Biochemist: Which surface does this nanobody cover on its target, a DUF4367 domain-containing protein from Veillonella?

Target: MDIIRVELEEKYIADAEPREECIAFSVYIKSGDFSGRGTFVYTVNEFRELISQLKLIYITLDGEVRIAYDDSDDYVHIICNSYGHIKVEAQLGGSWRDNWVKLLLNTDQTVLNDVIQQCNSILKK

Starting nanobody: EVQLQASGGGFVQPGGSLRLSCAASGADLSSSDTGWFRQAPGKEREFVSAIQIGGSTTHYYADSVKGRFTISRDNSKNTVYLQMNSLRAEDTATYYCAWVVEDEGGRLTFYWGQGTQVTVSS

Co-folded model of the target and the binder:
């Protein structure tokens, strides 16, 4: 069973100027017997844009979005390649560490809607 | 109960024009994202056009219809339109409208209209 979970880790205000509201969140992915978790930090505005991009992919049945941030080489790349067929490519756990994972998941719009719902829930608290 | 009524389909010659409309009843969907999709026999449903409402309103079009189709919305009538100009045989399909609403739990709910047939033939 394929699983993608987006979970809130922390909301905070950055110490450095500009003092923006930030969301630390994790993405957990399981594909068969393999799983991984990566942590990402976005400003609230970047997180809203991520939700907007995910909705657009869902509505148009086309496009891609990449979850990544500067402090890590981890990523989650969500690609809608045809008519609602979704590929998720991910690198999770930090490739500089002893253990990390690359995952590929072929899925559909149901998983994408779950991701959107989880992101919307994080934004609300 | 939310219901979507699509209309305006018909038979037209290549190069002709049609205007589709999709009126919503049972809820005020004026702030919702909306779009048009189409499905030809034996093919999967494909995206045609959408209006995404966020900080600003953005209009999207599939490459195959850019410059020929225009999506618009009349919030006072709770209605979305698709103006289709310079129609081609490959535009022949059943056209569907959709409205996307976020529920209280943050999950998207898609409301689909009944299809309206567009046939472009010489």
């Amino acid at each position: 069973m394929d699983i993608i979970r987006v979970e809130l880790e922390e909301k905070y205000i950055a110490d450095a100027e500009p003092r923006e509201e930030c969301i630390a969140f994790s993405v957990y992915i399981k594909s068969g017997d393999f799983s991984g978790r990566g942590t990402f930090v976005y400003t609230v505005n970047e997180f809203r844009e991520l939700i907007s991009q995910l909705k657009l992919i869902y509505i148009t049945l086309d496009g891609e979005v990449r979850i990544a941030y500067d402090d890590s080489d981890d990523y989650v790349h969500i690609i809608c390649n045809s008519y609602g067929h979704i590929k998720v490519e991910a690198q999770l756990g930090g490739s500089w560490r002893d253990n990390w994972v690359k995952l590929l998941l072929n899925t559909d719009q149901t998983v994408l809607n779950d991701v959107i719902q989880q992101c919307n829930s994080i934004l609300k608290k | 109960e939310v219901q979507l009524q699509a209309s305006g389909g018909g038979f037209v010659q290549p190069g002709g024009s049609l205007r589709l409309s999709c009126a919503a009843s049972g809820a005020d969907l004026s702030s919702s994202d909306t779009g048009w999709f189409r499905q030809a026999p034996g093919k999967e449903r494909e995206f045609v056009s959408a209006i995404q409402i966020g900080g600003s309103t953005t209009h999207y079009y599939a490459d195959s219809v850019k410059g020929r189709f225009t999506i618009s919305r009349d919030n006072s009538k709770n209605t979305v339109y698709l103006q289709m100009n310079s129609l081609r045989a490959e535009d022949t399909a059943t056209y569907y409208c959709a409205w996307v609403v976020e529920d209280e739990g943050g999950r998207l709910t898609f409301y689909w209209g009944q299809g309206t047939q567009v046939t472009v033939s010489s």

Structural biologist: A mostly helical one. Numbering each chain sequentially, without an antibody scheme, it spans target Ser52 to Leu61 and Asn113 to Lys124, plus Tyr83. The binder's CDR3 loop reaches both stretches, while CDR1, CDR2 and the framework meet the first. All structures and binding effects here are computed, not measured.

Biochemist: In your opinion, does G106V in the binder push affinity up or down?

Structural biologist: Down, by prediction. The backbone of CDR3 Gly106 hydrogen-bonds to target Asn120, and the mutant cannot be placed reliably. Valine may restrict a loop shape that glycine allows.

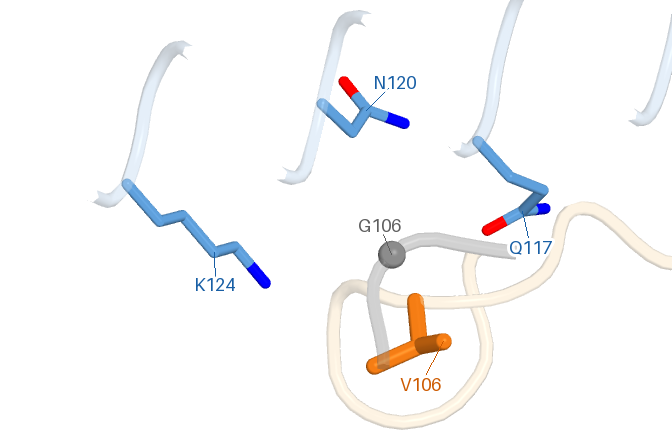
G106V beside target Gln117, Asn120 and Lys124, with the old side chain gray, the new orange and target residues blue. Here and below, any dashes link polar atoms that lie close in one sampled model; a bond that most other predictions lack is treated as absent in the text.

Biochemist: Does L108T impair binding?

Structural biologist: Yes, predicted binding is severely impaired. CDR3 Leu108 rests against target Lys55 and Ile116, its backbone bonding to Asn113. The mutant has no dependable pose; small, polar threonine probably cannot replace that packing.

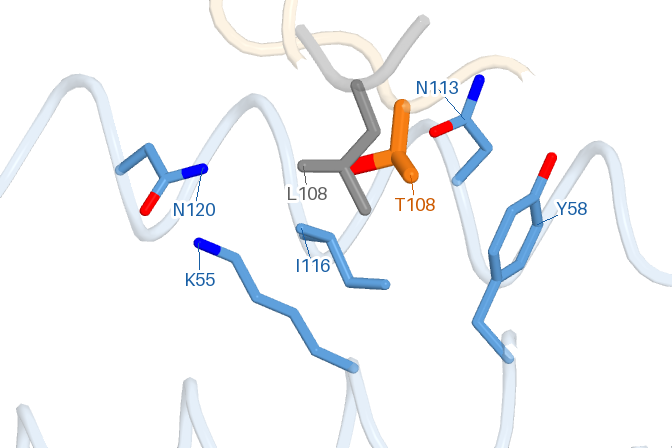
L108T beside target Lys55, Asn113 and Ile116.

Biochemist: Does A50G strengthen binding?

Structural biologist: No, modelled binding stays about the same. CDR2 Ala50 only grazes target Ile59, so losing that contact seems to cost little. Alanine stays.

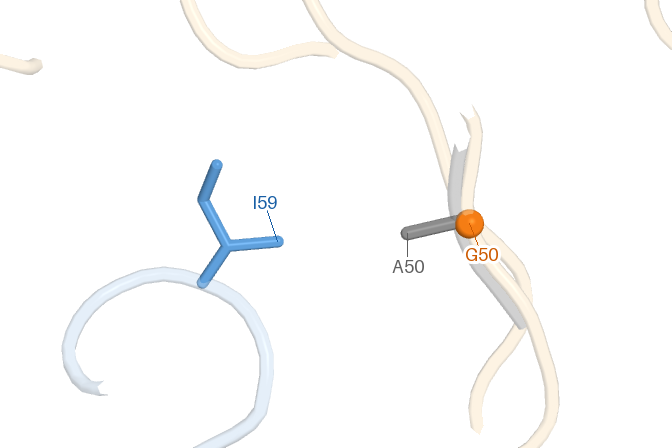
A50G beside target Ile59.

Biochemist: How does E102R compare with the working design?

Structural biologist: It is predicted to underperform badly, with no trustworthy pose. CDR3 Glu102 merely brushes target Asn120, which explains little, but arginine might be repelled by the target's nearby Lys55 and Lys124.

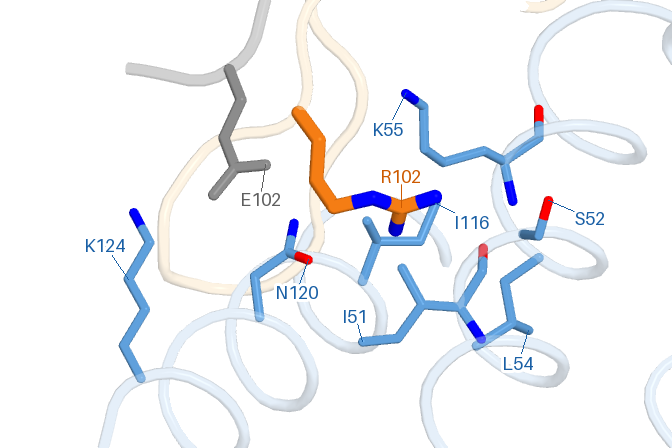
E102R laid onto the earlier pose, beside target Lys55, Asn120 and Lys124.

Biochemist: Would you say G105S moves affinity up or down?

Structural biologist: Up, in the prediction, and this becomes the working design. The contacts don't explain why: CDR3 Gly105 has a backbone hydrogen bond to target Gln117, which serine only skims in this model.

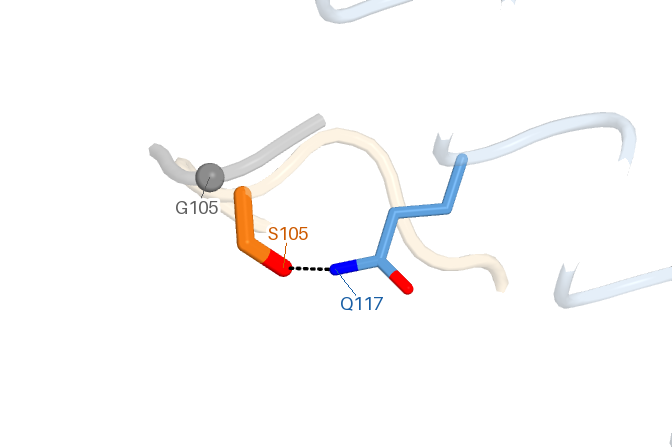
G105S beside target Gln117.

Biochemist: Is binding impaired by R107S?

Structural biologist: Yes, a large loss is expected. CDR3 Arg107 forms a salt bridge with target Asp114 and lies against Gln117. Serine lacks both the charge and the reach, and the mutant's placement is uncertain.

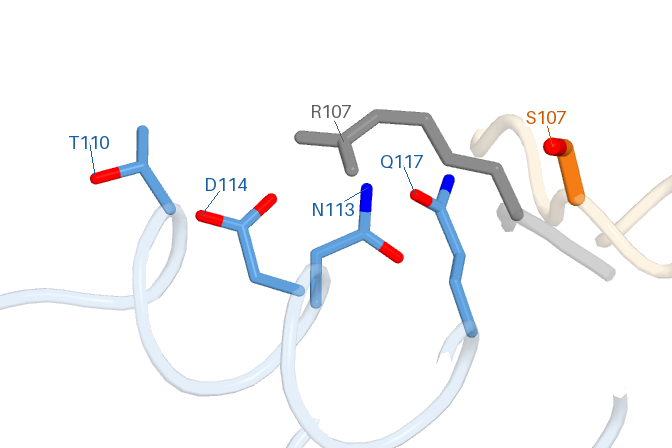
R107S beside target Asp114 and Gln117.

Biochemist: Does G106Q make binding stronger?

Structural biologist: No, computed binding gets weaker. Where glycine bonds to target Asn120, glutamine packs against it and Lys124, and the backbone bond from binder Glu104 to that lysine disappears.

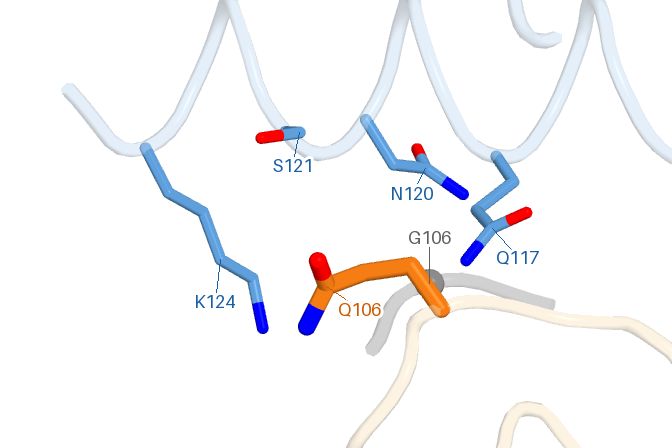
G106Q beside target Asn120 and Lys124.

Biochemist: Evaluate R107K against the working design.

Structural biologist: It probably underperforms, and no convincing pose emerges. Lysine keeps the charge, so I infer that arginine's broad guanidinium group better suits target Asp114 and Gln117.

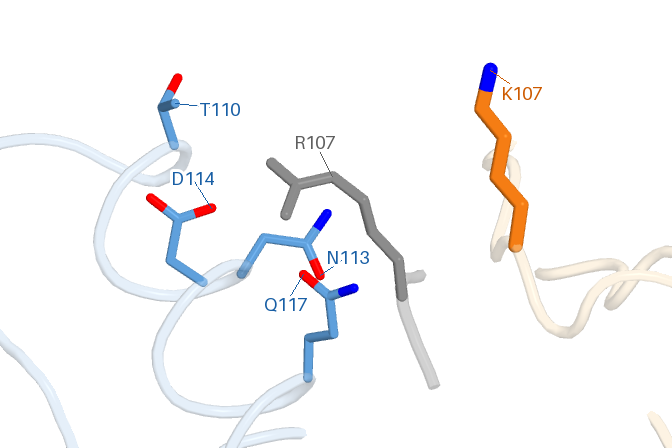
R107K laid onto the earlier pose, beside target Asp114 and Gln117.

Biochemist: Which way does G106T push affinity?

Structural biologist: Down, as modelled. Threonine also trades glycine's bond for packing on target Asn120 and Lys124, and binder Glu104 again loses its backbone bond. Valine, glutamine and threonine together suggest that a side chain here disturbs the loop's fit.

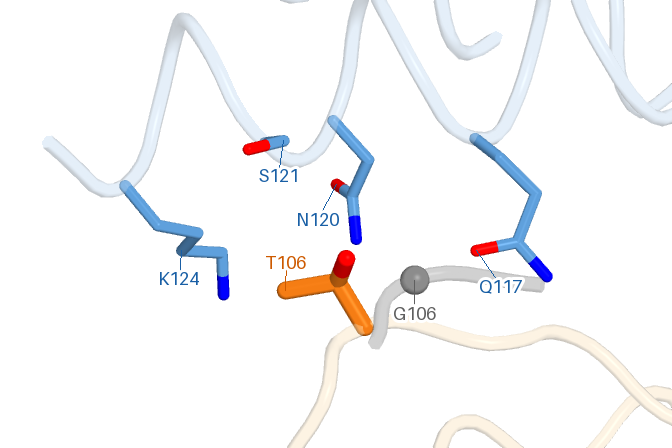
G106T beside target Asn120 and Lys124.

Biochemist: Does T58R impair binding?

Structural biologist: No, it improves predicted binding and joins the working design. CDR2 Thr58 has no consistent target contact, whereas arginine just reaches target Glu49, and binder Val100 gains packing on target Tyr58. Charge attraction may help, though the direct contact is marginal.

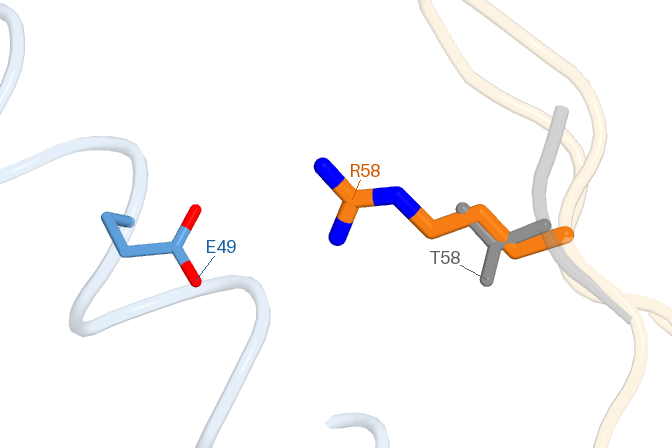
T58R beside target Glu49.

Biochemist: Does L108I strengthen binding?

Structural biologist: No, it is expected to weaken. Binder Leu108 now packs against target Lys55, Tyr58 and Ile116. Isoleucine keeps the backbone bond to Asn113 but loses Lys55, and binder Val100 leaves target Tyr58. New contacts from binder Glu102 to target Asn120 and binder Phe110 to target Ile59 apparently don't compensate.

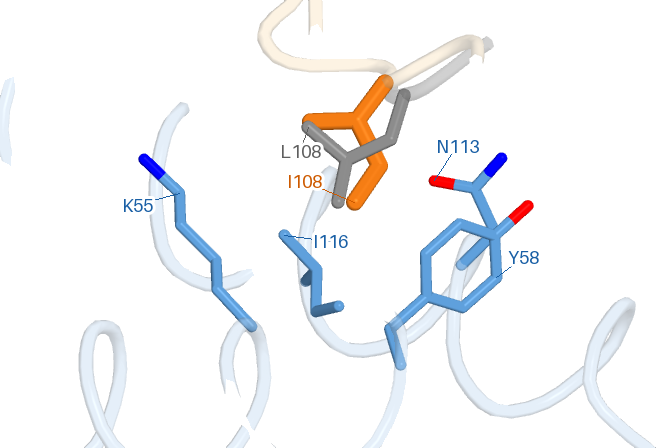
L108I beside target Lys55, Tyr58 and Ile116.

Biochemist: How does L108R measure up to the working design?

Structural biologist: It probably falls far short, and its pose is unresolved. A charged group likely fits poorly where leucine meets target Tyr58 and Ile116.

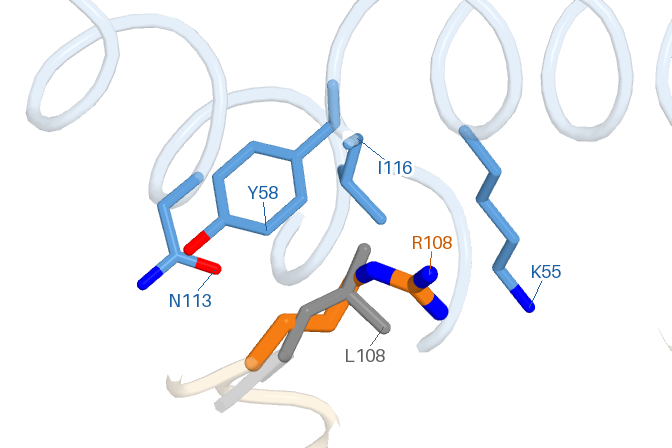
L108R beside target Lys55, Tyr58 and Ile116.

Biochemist: I'd welcome your view on whether E104D raises or lowers affinity.

Structural biologist: Neither, the prediction suggests, so glutamate stays. This CDR3 residue's backbone bond to target Lys124 fades to a glancing contact, while binder Phe110 gains packing on target Ile59, perhaps offsetting it.

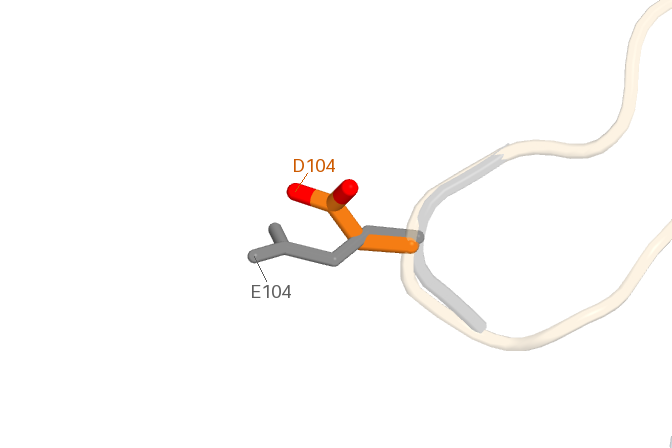
Close-up of E104D, with no target residue near enough to draw.

Biochemist: Does L108F harm binding?

Structural biologist: Yes, computed binding drops sharply, with no reliable pose. Phenylalanine is hydrophobic too, but its ring may be too bulky for leucine's place among target Lys55, Tyr58 and Ile116.

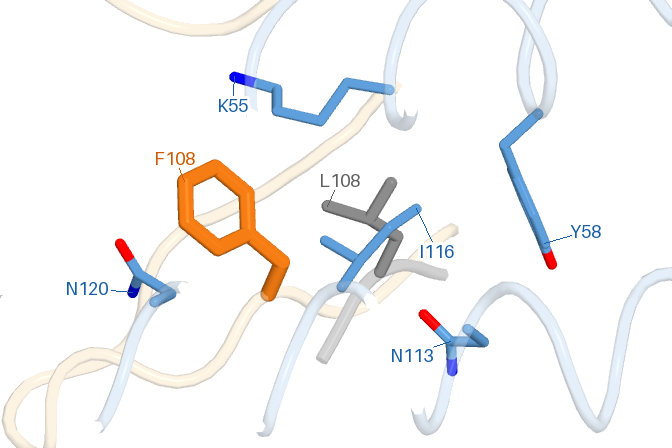
L108F beside target Lys55, Tyr58 and Ile116.

Biochemist: Is binding strengthened by F110R?

Structural biologist: Yes, greatly, by prediction, and the working design takes it on. CDR3 Phe110 simply leans on target Tyr58. Arginine retains that packing, adds target Leu61, and hydrogen-bonds to Gln109 and the Tyr58 backbone. Its long stem and polar tip seem to suit this mixed patch. Elsewhere, binder Phe37 gains packing on target Thr60, and binder Glu44 and Gln52 bond to target Tyr83 and Ser52 respectively, though binder Leu108 loses target Lys55.

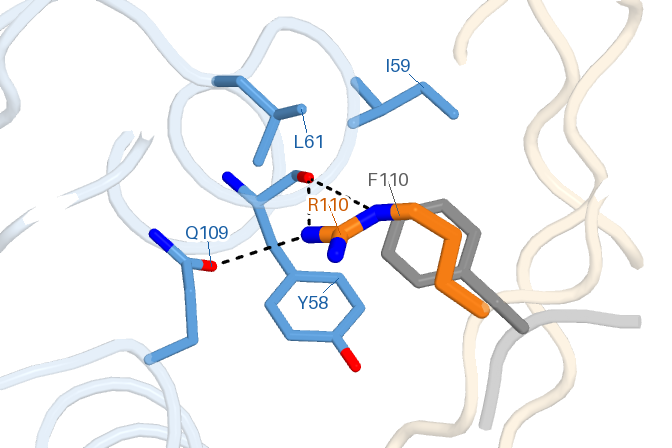
F110R beside target Tyr58, Leu61 and Gln109.

Biochemist: Assess V100L against the working design.

Structural biologist: It is predicted to do far worse. Both side chains pack from CDR3 onto target Tyr58 and Ile59, and binder Leu108 regains target Lys55. But binder Asp33 and Gln52 lose packing on target Ile59 and Leu56, and binder Glu44 loses its bond to target Tyr83. The extra bulk may nudge the surfaces apart.

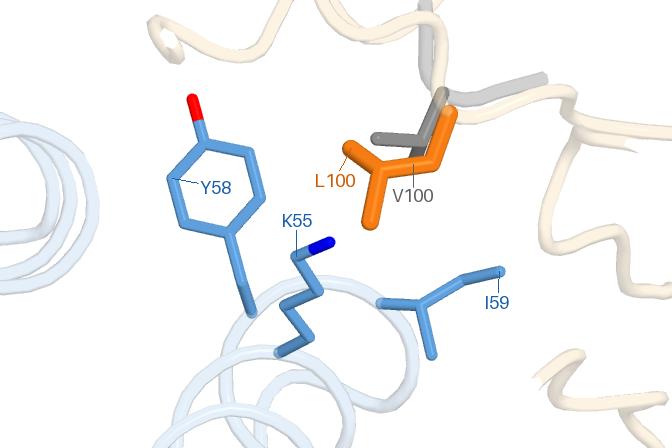
V100L beside target Lys55, Tyr58 and Ile59.

Biochemist: Does G55R send affinity up or down?

Structural biologist: Neither direction, as computed, so glycine stays. CDR2 Gly55 has no lasting target contact. Arginine packs against target Arg48, but their like charges may cancel any benefit.

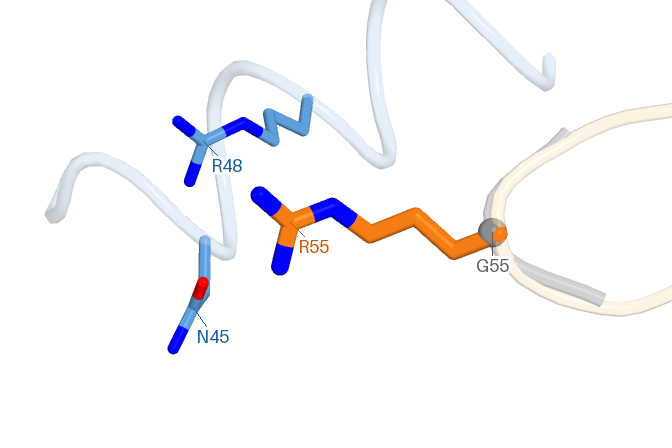
G55R beside target Asn45 and Arg48.

Biochemist: Does G54D impair binding?

Structural biologist: No, predicted binding is left intact. CDR2 Gly54 has no regular partner on the target. Aspartate hydrogen-bonds to target Ser52 while binder Gln52 loses a bond to it, seemingly an even exchange. The substitution isn't kept.

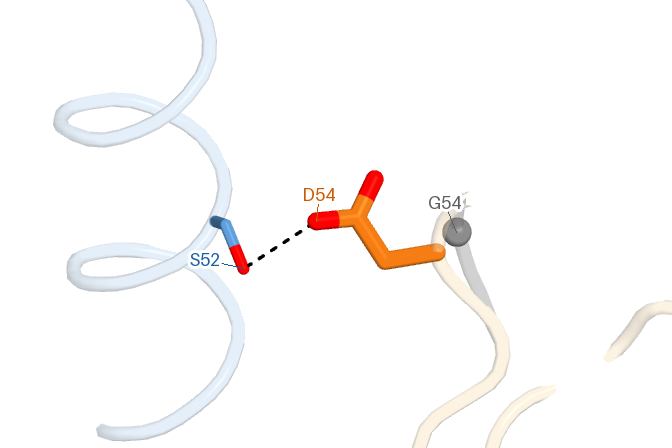
G54D beside target Ser52.

Biochemist: Which design comes out best overall?

Structural biologist: The T58R/G105S/F110R mutant, predicted to bind far better than the start, with a confidently modelled interface. In this complex, binder Ser105 does hydrogen-bond to target Gln117, and binder Glu102 forms a salt bridge with target Lys55.

Its sequence: EVQLQASGGGFVQPGGSLRLSCAASGADLSSSDTGWFRQAPGKEREFVSAIQIGGSTRHYYADSVKGRFTISRDNSKNTVYLQMNSLRAEDTATYYCAWVVEDESGRLTRYWGQGTQVTVSS

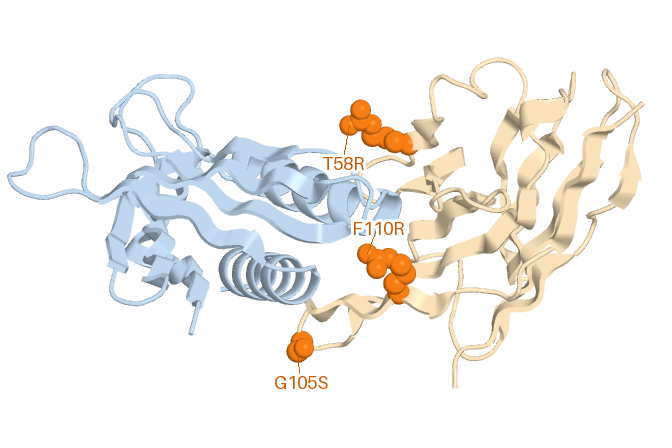
The whole final complex, target pale blue and binder pale orange, with the T58R/G105S/F110R side chains as orange spheres.

Biochemist: What does this target want from a binder?

Structural biologist: The predictions favor a closely fitted CDR3. Binder Leu108 lies against target Tyr58 and Ile116, and compact binder Val100 against target Tyr58 and Ile59. Around them, binder Arg107 pairs with target Asp114 and binder Glu102 with target Lys55, while binder Arg110 combines packing with hydrogen bonds. They also favor Ser105, Gly106 and Arg58 in the binder. Framework aromatics cover target Leu56, Thr60 and Leu61, though no mutant tests them.

In the binder, they argue against side chains at 106, extra bulk at 100, charge reversal at 102, and even conservative swaps at 107 or 108. The substitutions tried at 50, 54, 55 and 104 change little, and a new contact is best judged alongside whatever it displaces.